The only cysteine in the binding site lay on a short strand, flanked by helices rich in charged side chains. The target was the FtsK gamma domain-containing protein from Vibrionaceae, and the binder was an antibody Fv.

Target sequence: MNHDDLMMKLEQREQRILNQVVVGLSEREVFGTSAIQRLCRIGYNFARRIVELGVSEGLFCSVNDYQFSLTEQGKALSEKIKNQQKQPL

Starting design: VH: QVQLQQSGAELVKPGASVKLSCTPSGFSLTKHPVQWVKQRPEQGLEWIGRIFPFGGSIKYDPKFQGKATITADTSSNTAYLQLSSLTSEDTAVYYCASLYNSASNRKVQYYWGQGTTVTVSS VL: DIEMTQSPSSLGVSVGEKVTMSCKSSQNVYNTILGADALAWYQQKPGQSPKLLIYWDSKRYSGVPDRFTGTGSGTDFTLTISSVKAEDLAVYYCQQKNKGPLTFGAGTKLELK

The two are predicted to dock like this:
Amino acid sequence: MNHDDLMMKLEQREQRILNQVVVGLSEREVFGTSAIQRLCRIGYNFARRIVELGVSEGLFCSVNDYQFSLTEQGKALSEKIKNQQKQPL
Amino acid sequence: QVQLQQSGAELVKPGASVKLSCTPSGFSLTKHPVQWVKQRPEQGLEWIGRIFPFGGSIKYDPKFQGKATITADTSSNTAYLQLSSLTSEDTAVYYCASLYNSASNRKVQYYWGQGTTVTVSS
Amino acid sequence: DIEMTQSPSSLGVSVGEKVTMSCKSSQNVYNTILGADALAWYQQKPGQSPKLLIYWDSKRYSGVPDRFTGTGSGTDFTLTISSVKAEDLAVYYCQQKNKGPLTFGAGTKLELK
Repeated sequence: MNHDDLMMKLEQREQRILNQVVVGLSEREVFGTSAIQRLCRIGYNFARRIVELGVSEGLFCSVNDYQFSLTEQGKALSEKIKNQQKQPL
Repeated sequence: QVQLQQSGAELVKPGASVKLSCTPSGFSLTKHPVQWVKQRPEQGLEWIGRIFPFGGSIKYDPKFQGKATITADTSSNTAYLQLSSLTSEDTAVYYCASLYNSASNRKVQYYWGQGTTVTVSS
Repeated sequence: DIEMTQSPSSLGVSVGEKVTMSCKSSQNVYNTILGADALAWYQQKPGQSPKLLIYWDSKRYSGVPDRFTGTGSGTDFTLTISSVKAEDLAVYYCQQKNKGPLTFGAGTKLELK
């Protein structure tokens, strides 16, 4: 596996994890990295990376030093993903 | 009021280094990315790079690697752009910009600093 | 790097006219996390910092008048001003935010006749 293939697979994993958080924590008013770690079964450093991506993409906001919540854009993405999962054939 | 305050204009000689600062007011840069943008006179915008202190990630446009060094000091709530080995090509306005995701209204907000003019002259 | 090509480089218009300007990327800028094209438009008036107008290709930033519309997909994007006002004199930049480096176009300068 060359360097570009490895970076692509890491990026795809980050995308999947971020979508899990946006859907799986959508009912929480606030969440921390520990909630992400438990939901996604990932380590602390990767959970911090997911927070970094969520904030950079405008999906998470920082509530205080340890807690985050979804932005309006994050909630909208969560509903979009949930609706796609419910579509009948 | 949220804003990004940048350091003052710099007049420097070729071969020197300069360190520019960007200080948010109204939010902590620890949990928000800060990016740097270069604008030469009468020219467009060039993305230099970004720092996200929470995760410790720093990314550069490859053409600025070796020229630019982006750092942050969370204790002073300040991000920095250091430019080394200055030439006339480095004469530009340098902007910091940050995405601030407000917890109070859950809206994404984008802020730009006022810019810092760097003039490299012999 | 994803190259961003804007056209025209400058454009002269009268107040009240409809204006369109183009931004083309060398690669697709669709972001699968966002489910949207990671394309932004900025306005920069003389002597001022840039201001965000449009993000995710078509979403209007807070406080941006509805005469500004972003459209397009994949590699071809358009910013439209439905009825130009004198205050719209500026340079307009597009930026892709899908893949680092987060490159800008060279800009389109809007001049009033």

Every structure here, and every gain, loss or tie, was computed rather than measured. Numbering runs sequentially along each chain, without an antibody scheme. Each step mutated the baseline, the best design up to that point.

## Step 1: CDR-H2 and H3

Against the baseline, heavy-chain G55->K + N101->L lost heavily on predicted affinity. No reliable pose emerged. N101 had hydrogen-bonded to the backbone of target V55 and F60, beside C61, which a leucine side chain cannot do. Lysine near target R48 may also have hurt.

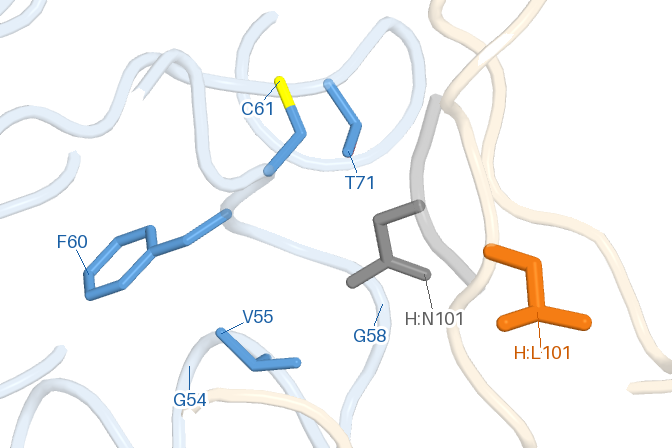
Heavy-chain N101->L laid onto the earlier pose near target V55, F60 and C61, with the old side chain gray, the new orange and target residues blue. Each close-up shows one of several predicted models, with close polar atoms joined by dashes; the text goes by what most predictions agree on, which may be fewer bonds.

## Step 2: CDR-H2 and H3

For heavy-chain G55->D + R106->H, the predicted call was essentially no change in binding. Histidine kept the hydrogen bonds to the backbone of target L70 and E72, added one to S69, and removed a like charge near K75. The aspartate sat near target E52, so the effects may have cancelled.

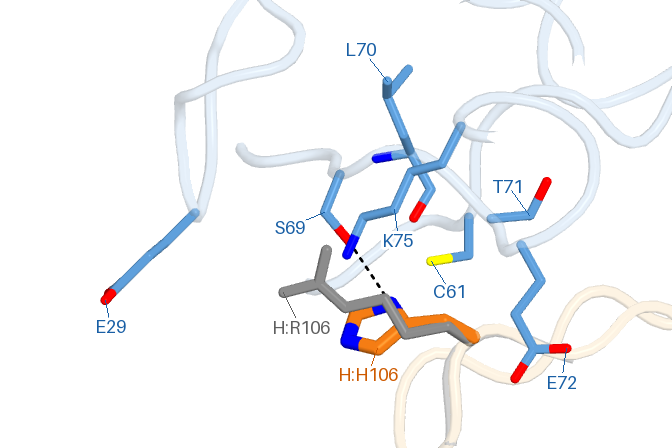
Heavy-chain R106->H with target S69, L70, E72 and K75.

## Step 3: CDR-H3 and L1

With heavy-chain V108->A + light-chain I33->F, the modelled binder held the target about as firmly. Phenylalanine extended the packing from target Q15 and L18 to N19, L59 and L77, while alanine traded packing on target Q73 for a backbone hydrogen bond. Heavy-chain K31 lost contacts, perhaps offsetting any gain.

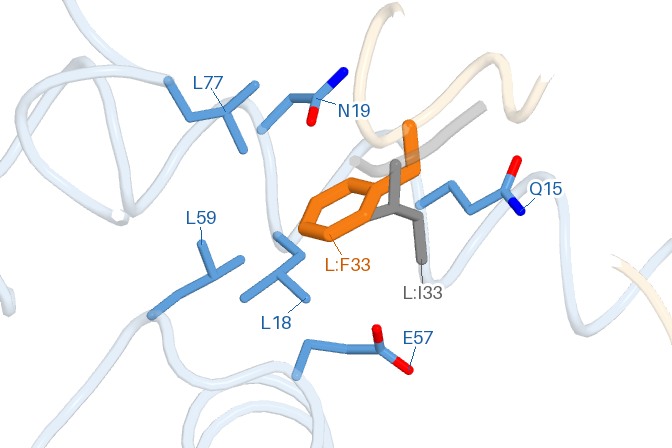
Light-chain I33->F with target Q15, L18, L59 and L77.

## Step 4: CDR-H2 and H3

The heavy-chain S57->D + N101->Q variant was predicted to bind far less strongly. It found no dependable pose. Aspartate replaced a hydrogen-bond partner of target E52 with a like charge, and glutamine may have been too long to reproduce the asparagine's bonds.

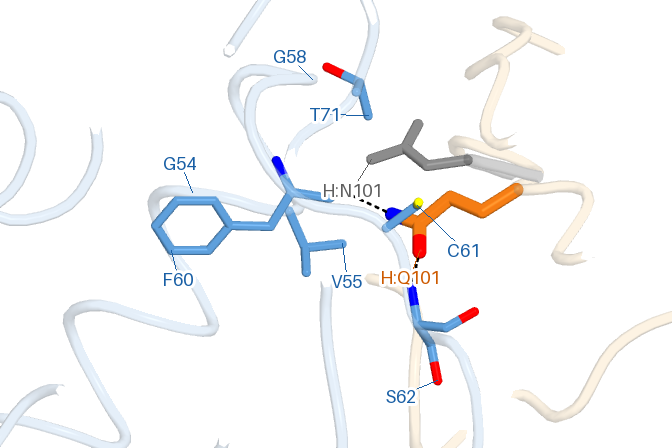
Heavy-chain N101->Q with target V55, F60 and C61.

## Step 5: CDR-H2

Heavy-chain G55->A + G56->D won by a wide margin on predicted affinity and became the baseline. Both glycines had only grazed the target. Now alanine packed against target R48 and E52, and aspartate formed a salt bridge with R48. Together they appeared to complement this helix in shape and charge.

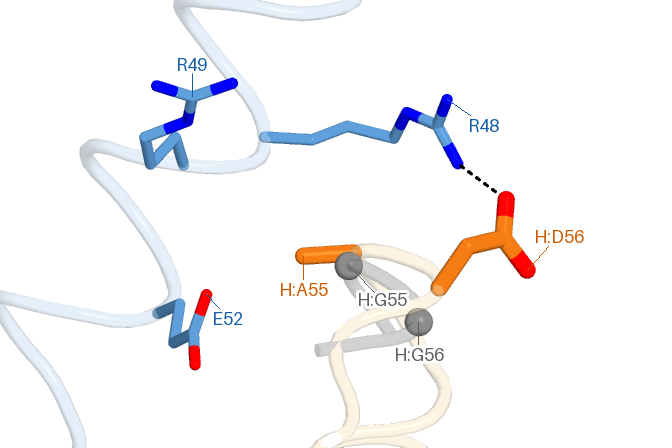
Heavy-chain G55->A + G56->D with target R48 and E52.

## Step 6: CDR-H3 and L1

For heavy-chain A103->P + light-chain I33->R, the prediction was enhanced binding, and both were carried forward. Proline added target S62 to the existing contact with V63 and may have stiffened the loop. Arginine still packed on target Q15, as isoleucine had, but also reached E57 with a salt bridge.

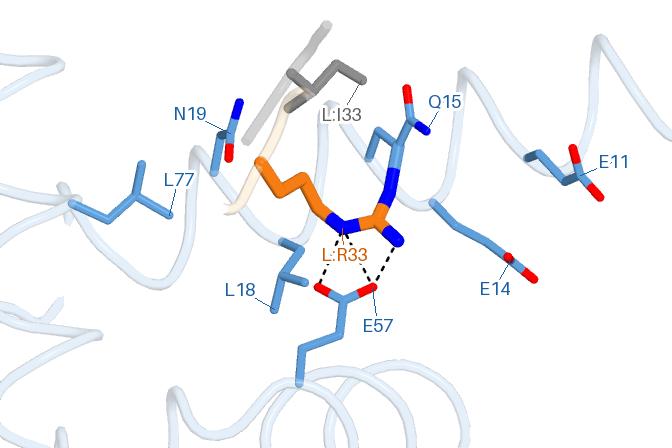
Light-chain I33->R with target Q15, L18 and E57.

## Step 7: CDR-H3 and L1

With heavy-chain R106->N + light-chain T32->E, the computed grip was weaker. Asparagine retained only the packing on target T71, losing hydrogen bonds to S69, L70 and E72. Light-chain position 32 hardly engaged the target either way, making the lost bonds the likelier cause.

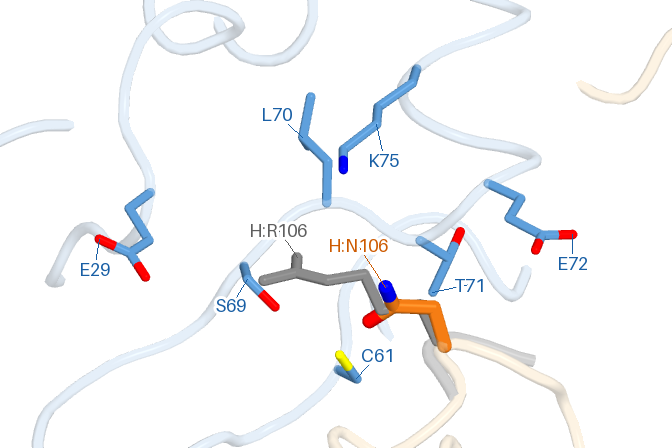
Heavy-chain R106->N with target S69, L70, T71 and E72.

## Step 8: CDR-H3

The heavy-chain N101->F + R106->N variant was expected to bind much less strongly. No credible pose was found. Both original residues had hydrogen-bonded to the target's backbone, so the loop had plausibly lost two anchors at once.

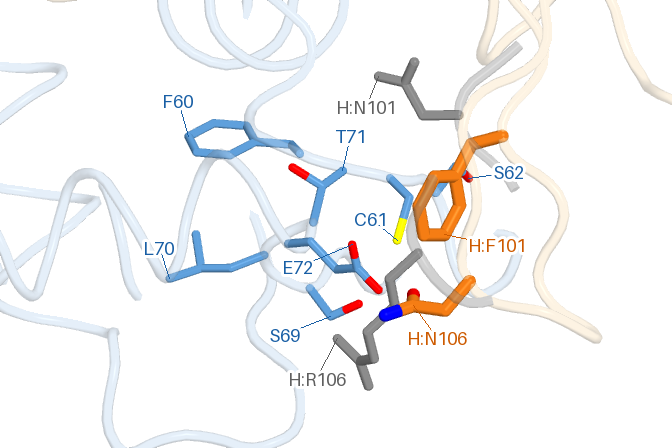
Heavy-chain N101->F + R106->N laid onto the earlier pose near target F60, C61, L70 and E72.

## Step 9: CDR-L1

Light-chain R33->T + L34->D fell far below the baseline in predicted affinity. The pose was unresolved. R33 had formed a salt bridge with target E57, and L34 had packed on E57 and Q73. Removing a positive charge and adding a negative one probably suited that glutamate badly.

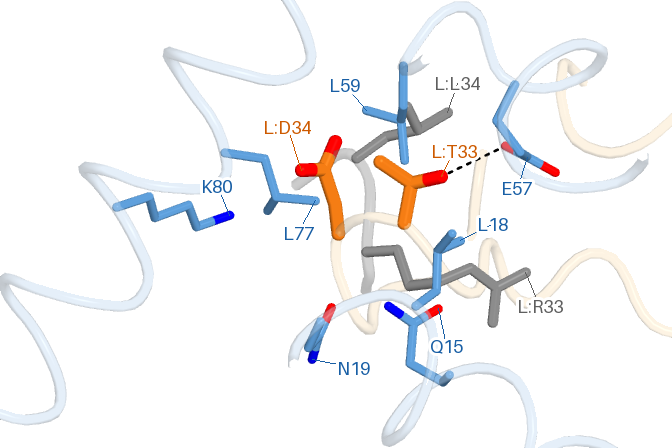
Light-chain R33->T + L34->D with target Q15, L18 and E57.

## Step 10: CDR-H2 and L1

The predicted call on heavy-chain S57->D + light-chain T32->K was reduced binding. Serine's hydrogen bond to target E52 gave way to two carboxylates side by side, a likely source of repulsion. The lysine made no lasting contact where threonine had brushed target Q15.

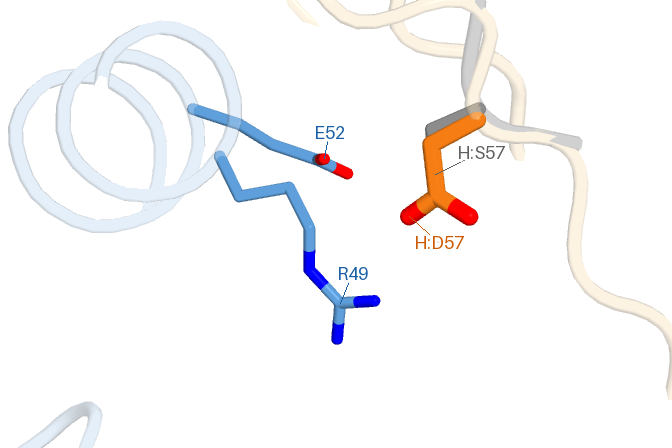
Heavy-chain S57->D with target R49 and E52.

## Step 11: CDR-H3 and L1

With heavy-chain S104->Y + light-chain A38->R, the modelled binder held the target more firmly, and this became the baseline. Neither position had made steady contact. Light-chain R38 now took over the salt bridge to target E57, while light-chain R33 shifted toward target R16. The tyrosine stayed clear of the target, leaving its contribution unknown.

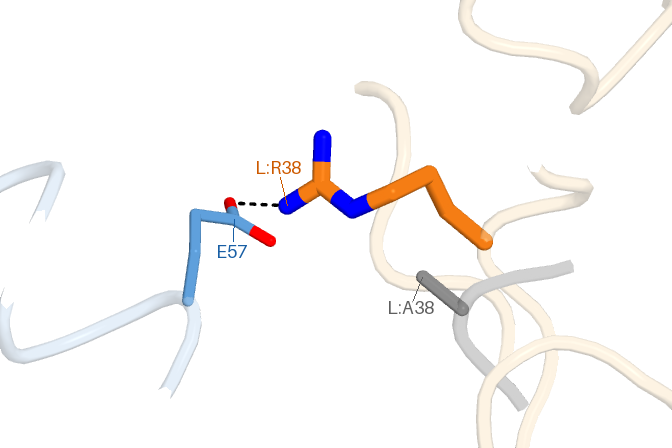
Light-chain A38->R with target E57.

## Step 12: CDR-H1 and L3

The heavy-chain H32->N + light-chain K97->S variant was predicted to bind less strongly. Histidine had skimmed target V55 and S62, asparagine skimmed only V55, and light-chain position 97 had no steady contact in either form. The contacts did not explain the loss.

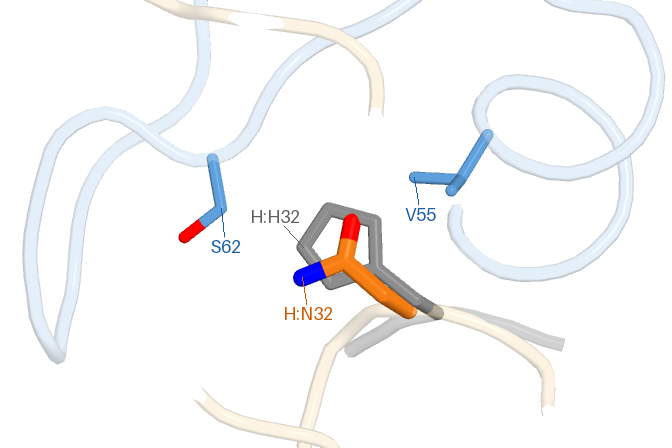
Heavy-chain H32->N with target V55 and S62.

## Step 13: CDR-H1 and H3

Against the baseline, heavy-chain H32->N + R106->N lost badly on computed affinity. Position 32 remained peripheral. N106 rested on target T71 and E72 without the hydrogen bonds to L70 and E72, and neighbouring heavy-chain K107 lost its packing on E72, suggesting a loosened loop.

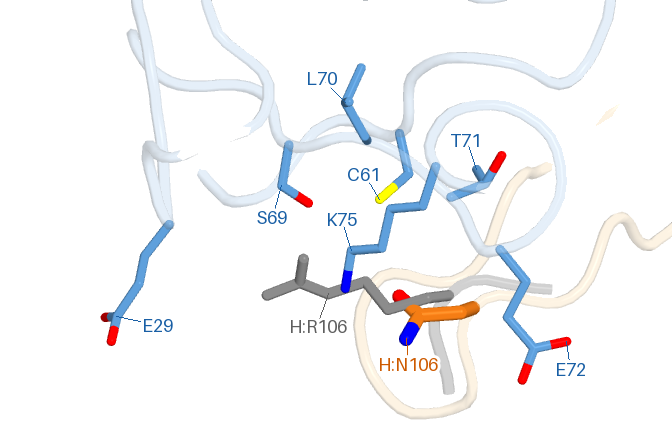
Heavy-chain R106->N with target L70, T71 and E72.

## Step 14: CDR-H1 and H3

For heavy-chain T30->K + N101->F, the prediction was sharply reduced binding. Position 30 made no steady contact before or after. Phenylalanine packed on target C61 but could not replace the hydrogen bonds to V55 and F60, which probably accounted for much of the drop.

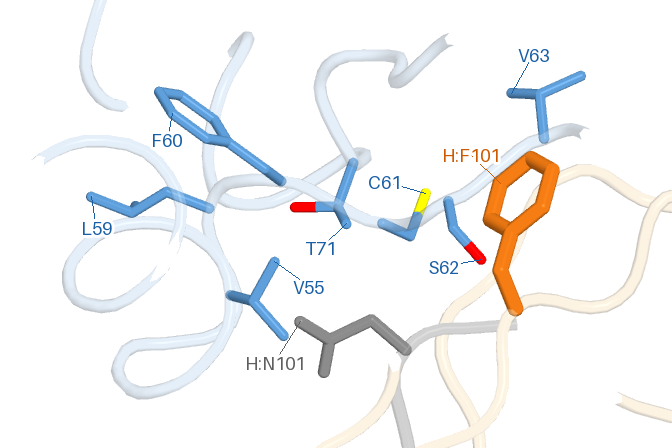
Heavy-chain N101->F with target V55, F60 and C61.

## Step 15: CDR-H1 and H3

With heavy-chain K31->P + N101->F, the binder was predicted to hold the target less firmly. Proline packed on target S62, D65 and F68 but lost lysine's hydrogen bond to the D65 backbone. Phenylalanine lay against target G58 and T71 without asparagine's bonds. New hydrogen bonds from heavy-chain S28 and H32 may have softened the loss.

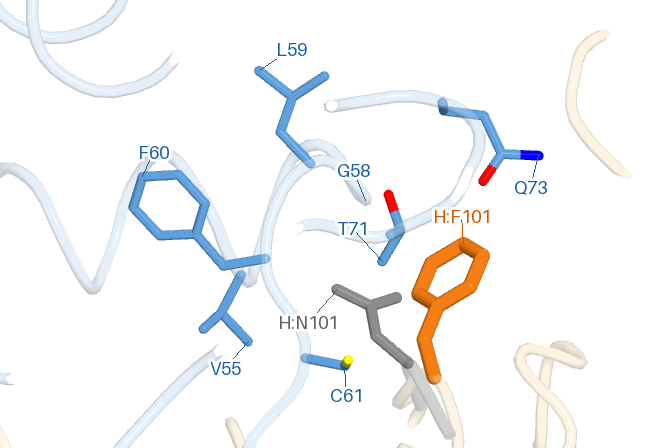
Heavy-chain N101->F with target G58, F60 and T71.

## Step 16: CDR-H1 and H3

The heavy-chain K31->P + R106->N variant was expected to bind far less strongly. Proline left target D65 and F68 for V51, E52 and V55, and asparagine merely packed on target E72. CDR-H2 contacts also rearranged, suggesting that the heavy chain had slipped.

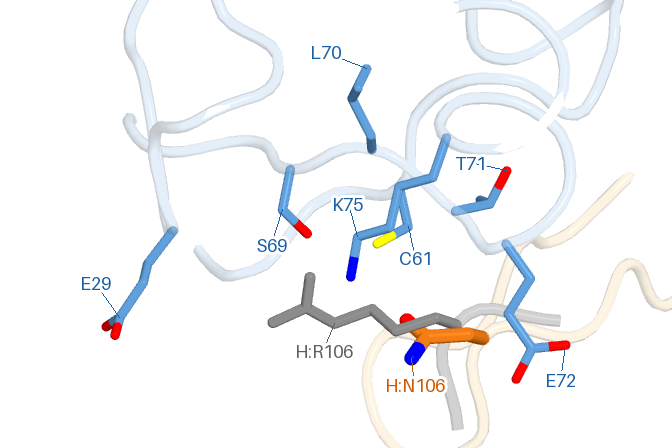
Heavy-chain R106->N with target L70, T71 and E72.

## Step 17: CDR-H3

Heavy-chain N101->T + V108->H lost by a wide margin on predicted affinity. Histidine gained a hydrogen bond to target Q73, but threonine, although polar, only packed on target C61. The bonds to target V55 and F60 disappeared, as did the one from heavy-chain R106 to target E72.

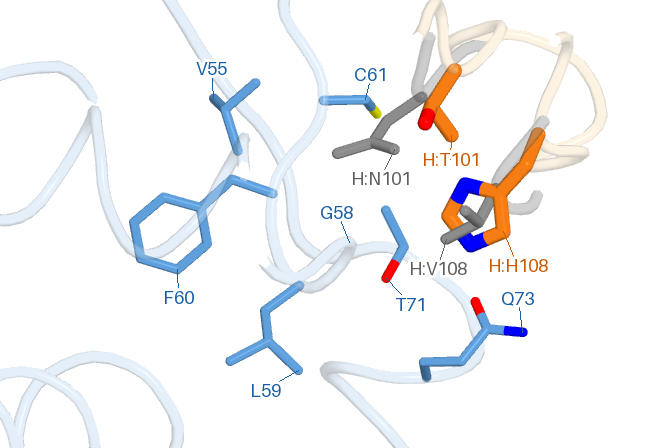
Heavy-chain N101->T + V108->H with target V55, F60, C61 and Q73.

## Step 18: CDR-H2 and H3

For heavy-chain D56->N + P103->R, the predicted call was reduced binding. Neutral asparagine gave up the salt bridge and only grazed target R48. Arginine packed on target V63 as proline had, so the missing charge was the more visible explanation, though added loop flexibility could have contributed.

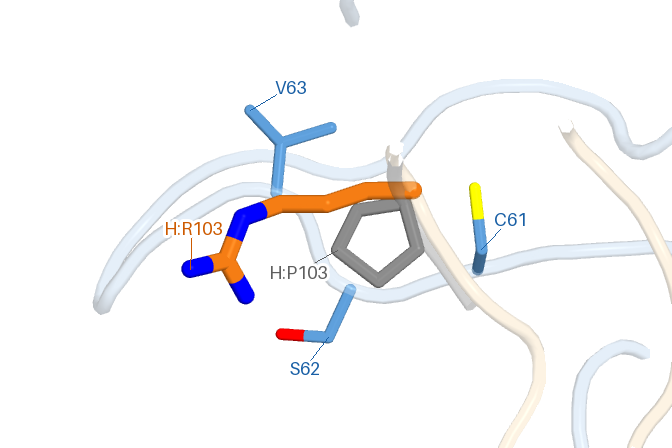
Heavy-chain P103->R with target C61, S62 and V63.

## The resulting design

The best design came from step 11 and carried heavy-chain G55->A + G56->D + A103->P + S104->Y and light-chain I33->R + A38->R. Its interface was confidently modelled, and its predicted binding was far better than the starting design's.

Final design: VH: QVQLQQSGAELVKPGASVKLSCTPSGFSLTKHPVQWVKQRPEQGLEWIGRIFPFADSIKYDPKFQGKATITADTSSNTAYLQLSSLTSEDTAVYYCASLYNSPYNRKVQYYWGQGTTVTVSS VL: DIEMTQSPSSLGVSVGEKVTMSCKSSQNVYNTRLGADRLAWYQQKPGQSPKLLIYWDSKRYSGVPDRFTGTGSGTDFTLTISSVKAEDLAVYYCQQKNKGPLTFGAGTKLELK

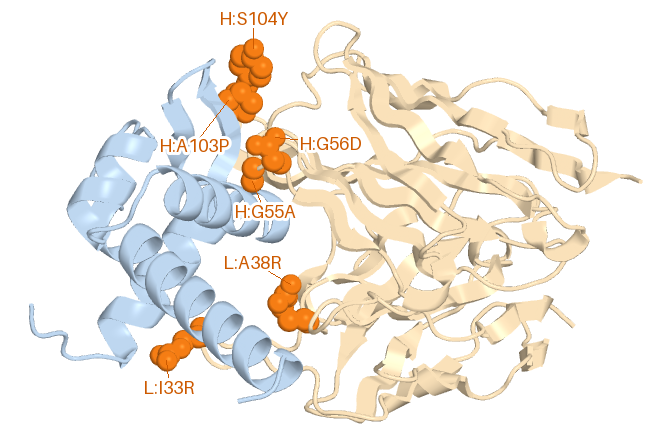
The final complex, with the target pale blue, the binder pale orange and side chains that differ from the start as orange spheres.

## What this target wanted

Mutations came in pairs, so individual roles remained inferences. The predictions favored hydrogen bonds from CDR-H3 to the target's backbone. Heavy-chain position 101 called for asparagine, reaching target V55 and F60; every variant with leucine, glutamine, phenylalanine or threonine there fared worse. At heavy-chain 106, arginine or histidine kept the bonds to target L70 and E72, whereas asparagine did not.

Along the target helix bearing R48 and E52, they favored the aromatic packing of heavy-chain F52 and F54, which went unmutated, a small alanine at 55, an acid at 56 and serine at 57. Proline at heavy-chain 103 suited target V63, and a light-chain CDR-L1 arginine suited target E57.

The changes to avoid were acids at heavy-chain 57 or light-chain 34, next to target glutamates, and trading backbone hydrogen bonds for packing alone.